Engineer: The target is the sulfur reduction protein DsrE from Rubrivivax rivuli.

Target sequence: MDMGGSVIEVCRRRPPKLSAAARKKLACPGRHGDATCATKPLPPPPETSMHKVALVIYSQLEGSGRSAIYRQMMFAQELQRAGDDVCIVFDGAGSVAAAALADPGNPLHPLFESVRAQVRGVCRYCAKSYGVLEAIEAAALPLLGDDRGHASLRALLNEGRQIVTV

Starting binder: GEEEEREYRRLVRERIEEMRRLGMSREEIRELRFFAGAFREQPSAEMAKELVELLYRMMLREHRARKAAQ

The two are predicted to dock like this:
Amino acid sequence: MDMGGSVIEVCRRRPPKLSAAARKKLACPGRHGDATCATKPLPPPPETSMHKVALVIYSQLEGSGRSAIYRQMMFAQELQRAGDDVCIVFDGAGSVAAAALADPGNPLHPLFESVRAQVRGVCRYCAKSYGVLEAIEAAALPLLGDDRGHASLRALLNEGRQIVTV
Amino acid sequence: GEEEEREYRRLVRERIEEMRRLGMSREEIRELRFFAGAFREQPSAEMAKELVELLYRMMLREHRARKAAQ
């Protein structure tokens, strides 16, 4: 089983063997002193951007989907602690996961409650199609239908969000 | 404390031994171990134990449903 790799890659791209001073020069590539841009200076880059993220959950709470959804809820907590802007959308079969998480008897219910304020909603069409609409309504989770009865994913992009799916 | 941690480890080991006896998969056992670790974040050992038991029962039900469909 590949654990994601290696993820990627520990920056095996080694940093150059250069000194820290040389790295500072590399970190500012490109514009310094070159410029014929004197007439309109660029603003300084933001030091750190606040992340805006939408976590869109398609998986059900079973098998590999169980740990995947757990990790997404942990990620939502991580983003909240950092002061980032996160929302959670349950779409497709993920509407079934939303109903399961809302059940106080579910072992992941406490974690779900800790991020519930960040739940933007559940796709209405999908909740109905998967037979969980009444459960979602009883749990008082928002329902989304602005894309012809489905949750609009494009609305998330319009808000400037990165979209992460699981 | 240490006594509660030993009891928790014992519970988890007992459930894993049961899963093996019932023929549940290595993947299912790994899943229980994963969540047993995650549930240590609960405020009390009693809550963590309860969550392990709930998860075990859900996984057992899923296992039995798959076998009945064969």
């Amino acid at each position: 089983m590949d654990m994601g790799g290696s993820v990627i890659e520990v920056c095996r791209r080694r940093p150059p063997k250069l000194s820290a001073a040389a790295r500072k020069k590399l970190a500012c590539p490109g514009r310094h002193g070159d410029a014929t841009c004197a007439t309109k200076p660029l603003p300084p880059p933001p030091e750190t951007s606040m992340h805006k993220v939408a976590l869109v959950i398609y998986s059900q709470l079973e098998g590999s989907g169980r740990s995947a959804i757990y990790r997404q809820m942990m990620f939502a907590q991580e983003l909240q602690r950092a002061g980032d802007d996160v929302c959670i959308v349950f779409d497709g079969a993920g509407s079934v996961a939303a109903a399961a998480l809302a059940d106080p008897g579910n072992p992941l219910h406490p974690l779900f409650e800790s991020v519930r304020a960040q739940v933007r909603g559940v796709c209405r069409y999908c909740a109905k199609s998967y037979g969980v609409l009444e459960a979602i309504e009883a749990a008082a989770l928002p329902l989304l239908g602005d894309d012809r009865g489905h949750a609009s994913l494009r609305a998330l992009l319009n808000e400037g969000r990165q979209i992460v799916t699981v | 404390g240490e006594e509660e941690e030993r009891e928790y480890r014992r519970l988890v080991r007992e459930r894993i031994e049961e899963m093996r006896r019932l023929g549940m998969s290595r993947e299912e056992i790994r899943e229980l171990r994963f969540f047993a670790g995650a549930f240590r974040e609960q405020p009390s050992a009693e809550m963590a134990k309860e969550l392990v038991e709930l998860l075990y029962r859900m996984m057992l039900r899923e296992h039995r449903a798959r076998k009945a469909a064969q």

Analyst: Every structure and outcome here is a computed prediction, with no binding measurements behind it.

Engineer: What happens with E31K and F34W in the binder's second helix, plus L54F in its third?

Analyst: The starting binder has no reliable placement on the target, so the old residues have no assignable contacts. This variant is predicted to bind worse. It is also unplaced, and the charge reversal cannot be separated from the larger side chains.

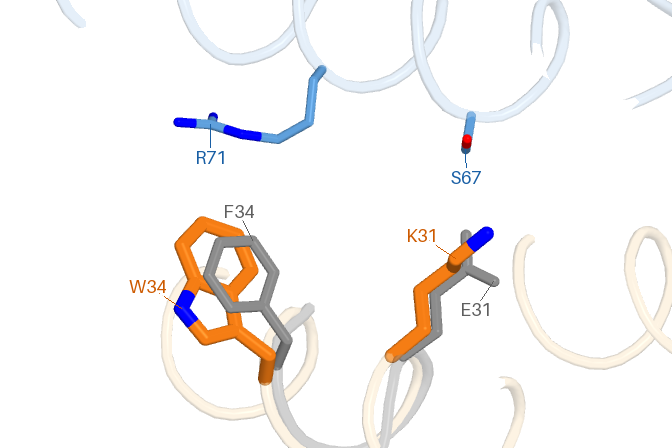
F34W and E31K near target S67 and R71, with the old binder overlaid on the new pose, old side chains gray, new ones orange and target residues blue. In every panel, a dashed line is a polar contact in that particular model; a bond that most other predictions lack is treated as absent in the text.

Engineer: What about R30Y in helix 2 with E62M in helix 3?

Analyst: Neither charged residue has a known partner. Predicted affinity is lower than the parent's. Exchanging them for an aromatic ring and a flexible hydrophobic chain yields no dependable pose.

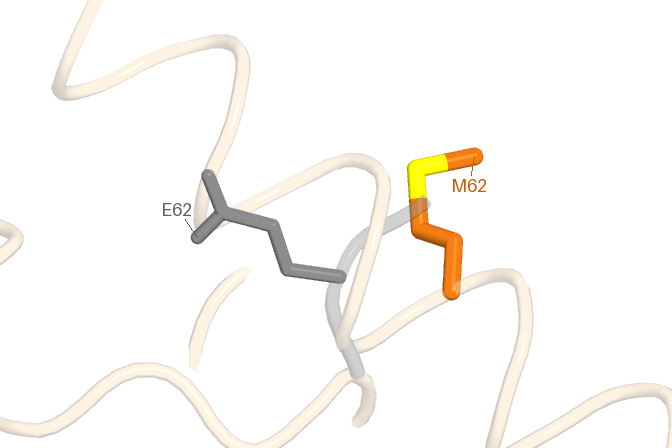
E62M, with the old binder overlaid on the new pose and no target residue near enough to draw.

Engineer: And L55Q alone, in helix 3?

Analyst: What that leucine touches is unclear, and the variant is inferior by the score. Its docking remains uncertain, though losing a hydrophobic side chain may be the cost.

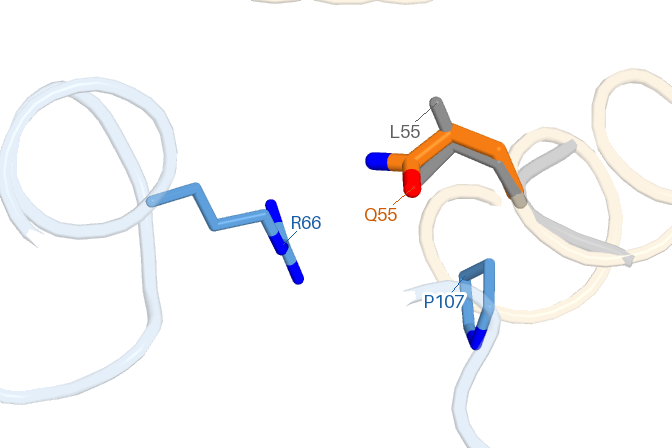
L55Q near target R66 and P107, with the binders overlaid.

Engineer: Suppose that leucine grows instead, with L55W alongside R30V?

Analyst: Both positions lack defined contacts in the parent. The modelled interaction gets weaker. This combination adds hydrophobic surface without settling the binder anywhere.

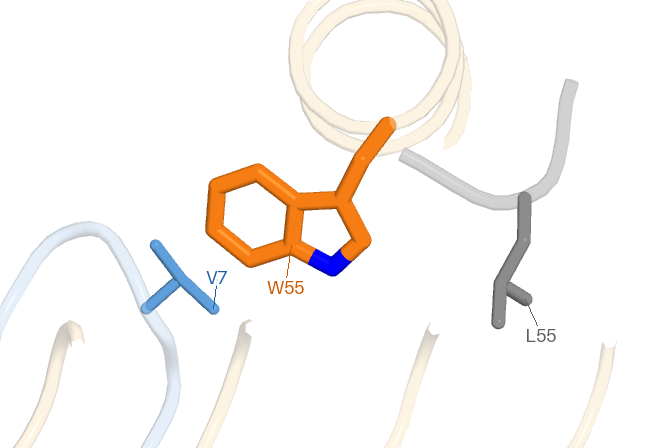
L55W near target V7, with the binders overlaid.

Engineer: How do E31M, F39K and L55K fare?

Analyst: These sites in helices 2 and 3 have no established partners, and predicted affinity drops. The pose stays unresolved. Lysines replacing hydrophobic residues could disturb packing, but that is conjecture.

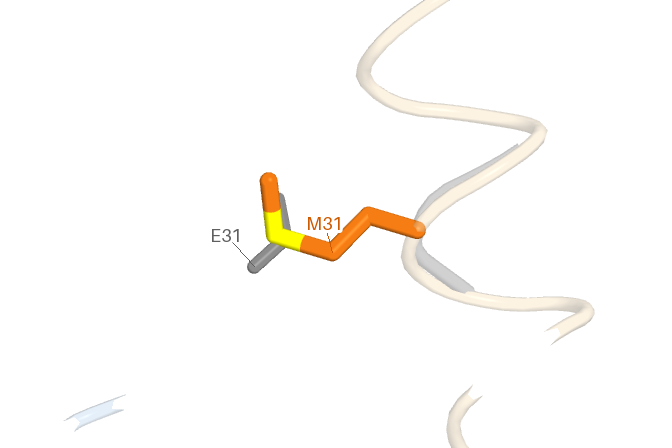
E31M, with the binders overlaid and no target residue close enough to show.

Engineer: What does E31Q do together with L54F?

Analyst: The original pair's contacts are unknown. The variant is predicted to bind worse. Neutralizing the acid while enlarging the leucine leaves no trustworthy interface to explain why.

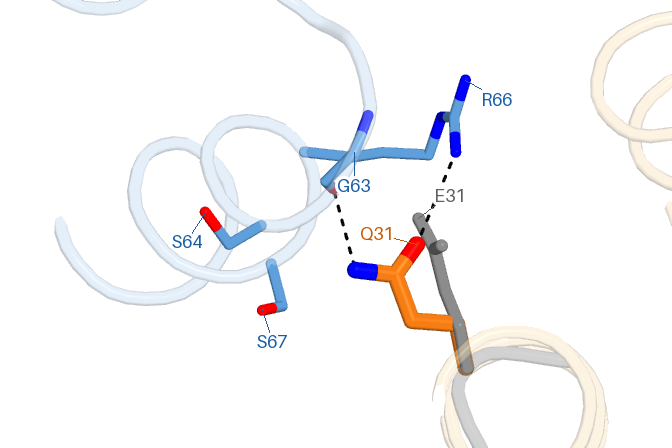
E31Q near target G63, S64, R66 and S67, with the binders overlaid.

Engineer: And the neighboring mutations R30V and E31L?

Analyst: Again, the parent offers no contacts to read. By the score, this variant is inferior, and its position is uncertain. Valine favors helices less than arginine does, which might contribute.

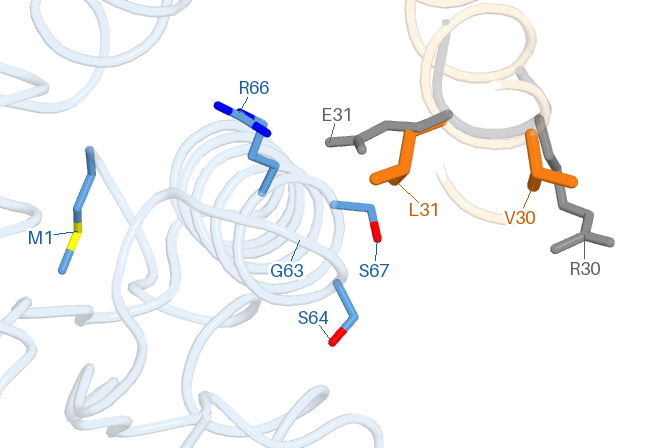
E31L and R30V near target M1, G63, S64, R66 and S67.

Engineer: What about F34Y, L55F and E62L?

Analyst: None of the old side chains can be located against the target. The modelled interaction weakens. Adding a hydroxyl, adding a ring and removing a charge together produce no clear binding mode.

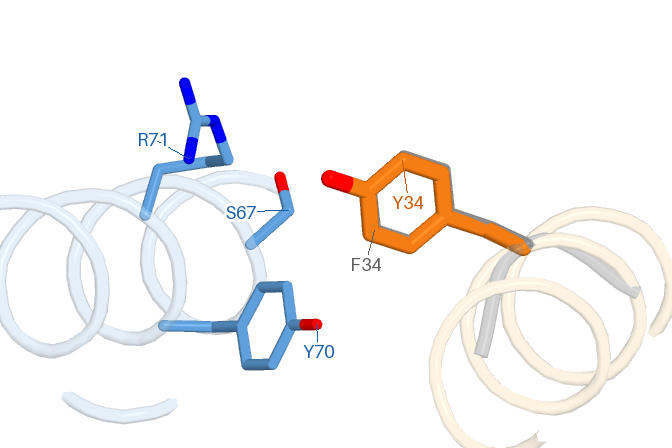
F34Y near target S67, Y70 and R71, with the binders overlaid.

Engineer: How about E31Q, F35W and L55G?

Analyst: Their partners in the parent are undetermined, and predicted affinity is lower. No convincing pose emerges. Glycine may loosen helix 3, although its effect is not isolated.

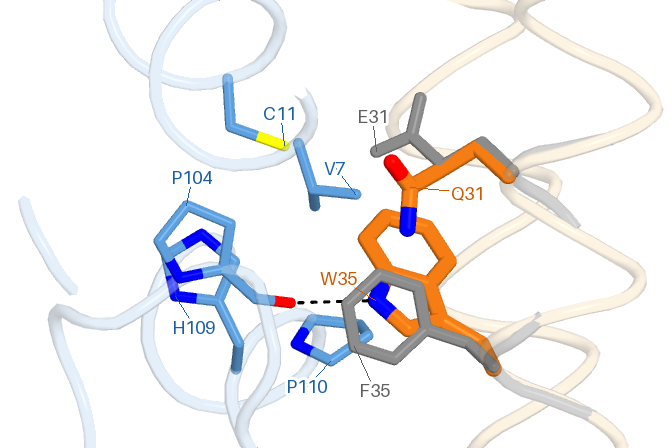
F35W and E31Q near target V7, C11, P104, H109 and P110, with the binders overlaid.

Engineer: What if R30Q and A38L in helix 2 accompany L54F?

Analyst: I cannot assign contacts to those original residues either. This is predicted to bind worse, and without a reliable pose the cause stays open. The starting design remains the parent.

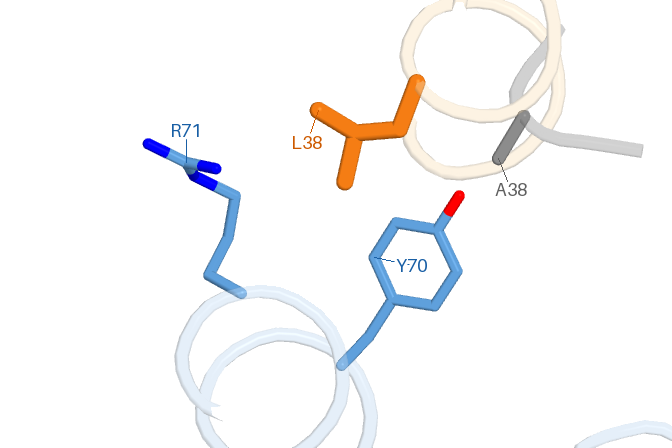
A38L near target Y70 and R71.

Engineer: What does E50K in helix 3 do by itself?

Analyst: The glutamate has no identifiable partner. The variant is predicted to bind better and becomes the parent. The binder now has a credible pose, yet its K50 makes no consistent target contact, so contacts do not explain the gain. The reversed charge might act through the binder's own helices or its overall electrostatics.

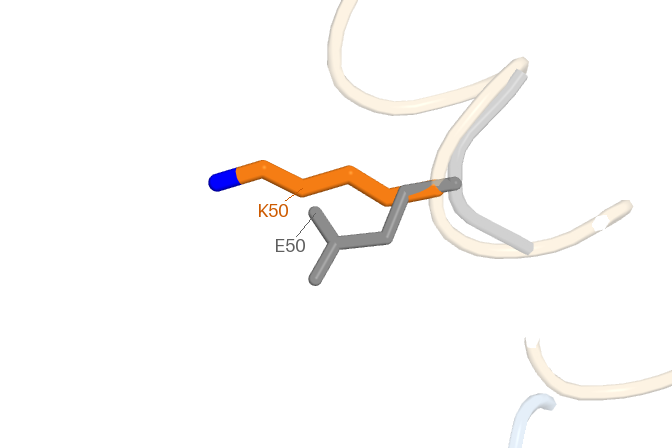
E50K, with no target residue near enough to draw.

Engineer: Keeping K50, what about F35Y?

Analyst: Binder F35, in helix 2, rests against target R66, S67, Y70 and L108. With tyrosine, the modelled interaction gets weaker. The pose becomes uncertain too. Only a hydroxyl is added, suggesting that this site lacks either room or a hydrogen-bond partner for it.

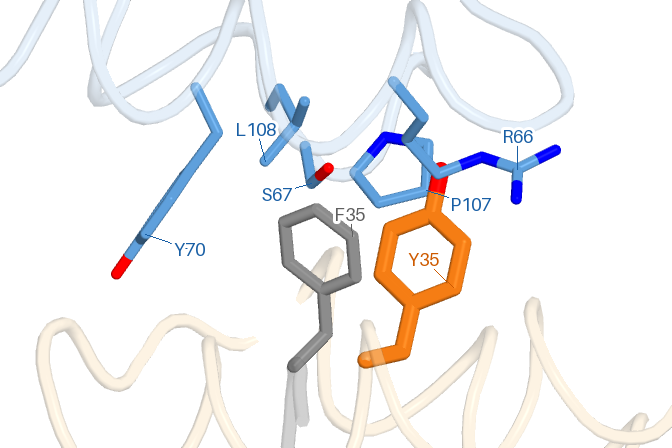
F35Y near target R66, S67, Y70, P107 and L108.

Engineer: And L54F on its own?

Analyst: Binder L54 lies against P107 in a target loop. Predicted affinity is far lower, and the binder loses its defined placement. Aromatic rings often pack well on proline, but this one may be too bulky or rigid here. That also fits the earlier variants containing L54F.

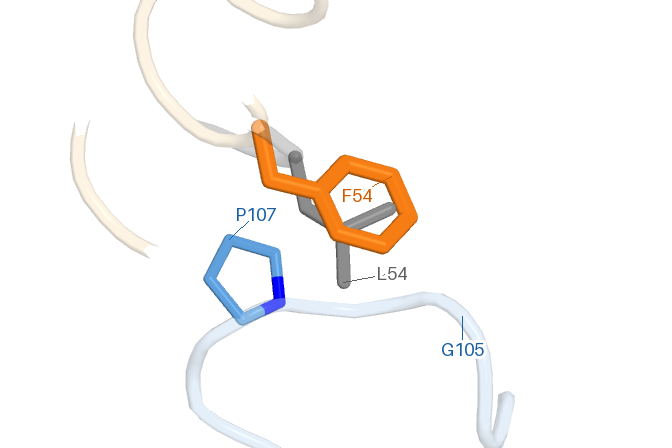
L54F near target G105 and P107.

Engineer: What happens with A38G in helix 2 and P43F in the following loop?

Analyst: Binder A38 sits against target Y70, while binder P43 has no lasting contact. This variant is predicted to bind far better and becomes the parent. The pose shifts: binder G38 only grazes target Y70, F43 meets target P110, and F39 picks up target P107. The new ring plausibly extends the hydrophobic interface, while glycine may let the helix resettle. Neither mutation can take the credit alone.

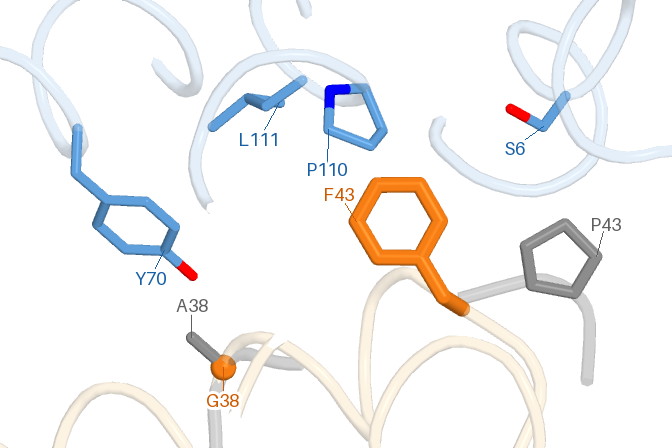
P43F and A38G near target S6, Y70, P110 and L111, with the binders overlaid.

Engineer: How about L51M, L54Q and K67R, all in helix 3?

Analyst: Binder L51 touches target P107 and P110, L54 touches target P107, and binder K67 has no regular partner. The variant is superior by the score, so these mutations carry forward.

Binder Q54 hydrogen-bonds to the backbone of target P104 and packs against target G105 and P107. Binder M51 keeps only target P110, where binder M47 joins it. Binder F39 lets go of target P107, and binder R67 has no steady contact. Glutamine's flexible, polar side chain may suit the exposed loop backbone in a way leucine and phenylalanine cannot, though its share of the gain is unknown.

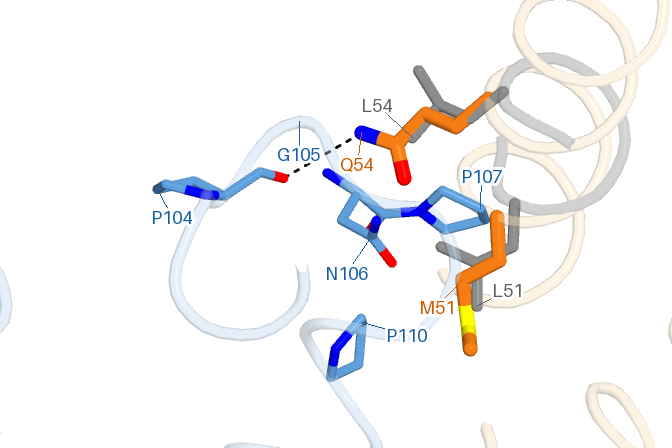
L54Q and L51M near target P104, G105, N106, P107 and P110.

Engineer: And F43M with L55V?

Analyst: In the parent, binder F43 covers target P110 and L111, and binder L55 leans on target P107. The modelled interaction gets much weaker, and no dependable pose survives. Methionine lacks the ring's flat face, while valine is shorter than leucine and less suited to a helix. Either could be responsible.

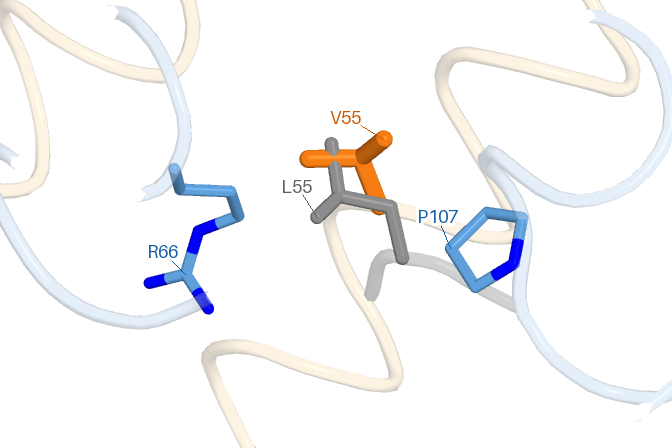
L55V near target R66 and P107.

Engineer: Which design comes out best overall?

Analyst: The one carrying A38G, P43F, E50K, L51M, L54Q and K67R. It is predicted to bind far better than the start, with a confidently modelled interface.

Its sequence: GEEEEREYRRLVRERIEEMRRLGMSREEIRELRFFAGGFREQFSAEMAKKMVEQLYRMMLREHRARRAAQ

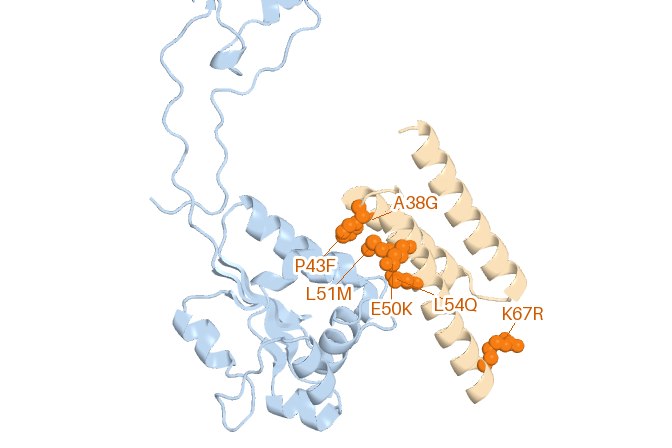
The whole final complex, with the target pale blue, the binder pale orange and side chains that differ from the start as orange spheres.

Engineer: So what does this target want from a binder?

Analyst: The predictions favor hydrophobic packing supported by polar contacts. Binder phenylalanines 34 and 35 lie against target S67 and Y70, with binder F35 and F39 reaching target L108. Binder F43, M47 and M51 gather around target P110, while binder L55 and M58 cover target P107.

Acidic binder residues E31 and E62 form salt bridges with target R66. Binder glutamines supply hydrogen bonds, Q42 to target Q77 and Q54 to the target's P104 backbone. Lysine is favored over glutamate at binder position 50, apparently indirectly, and glycine at 38 is supported only alongside F43.

On the binder, the predictions disfavor tyrosine at 35 and especially phenylalanine at 54. Every variant replacing E31, E62, L55 or F43 is also predicted to bind worse, although among those only L55Q isolates a single mutation.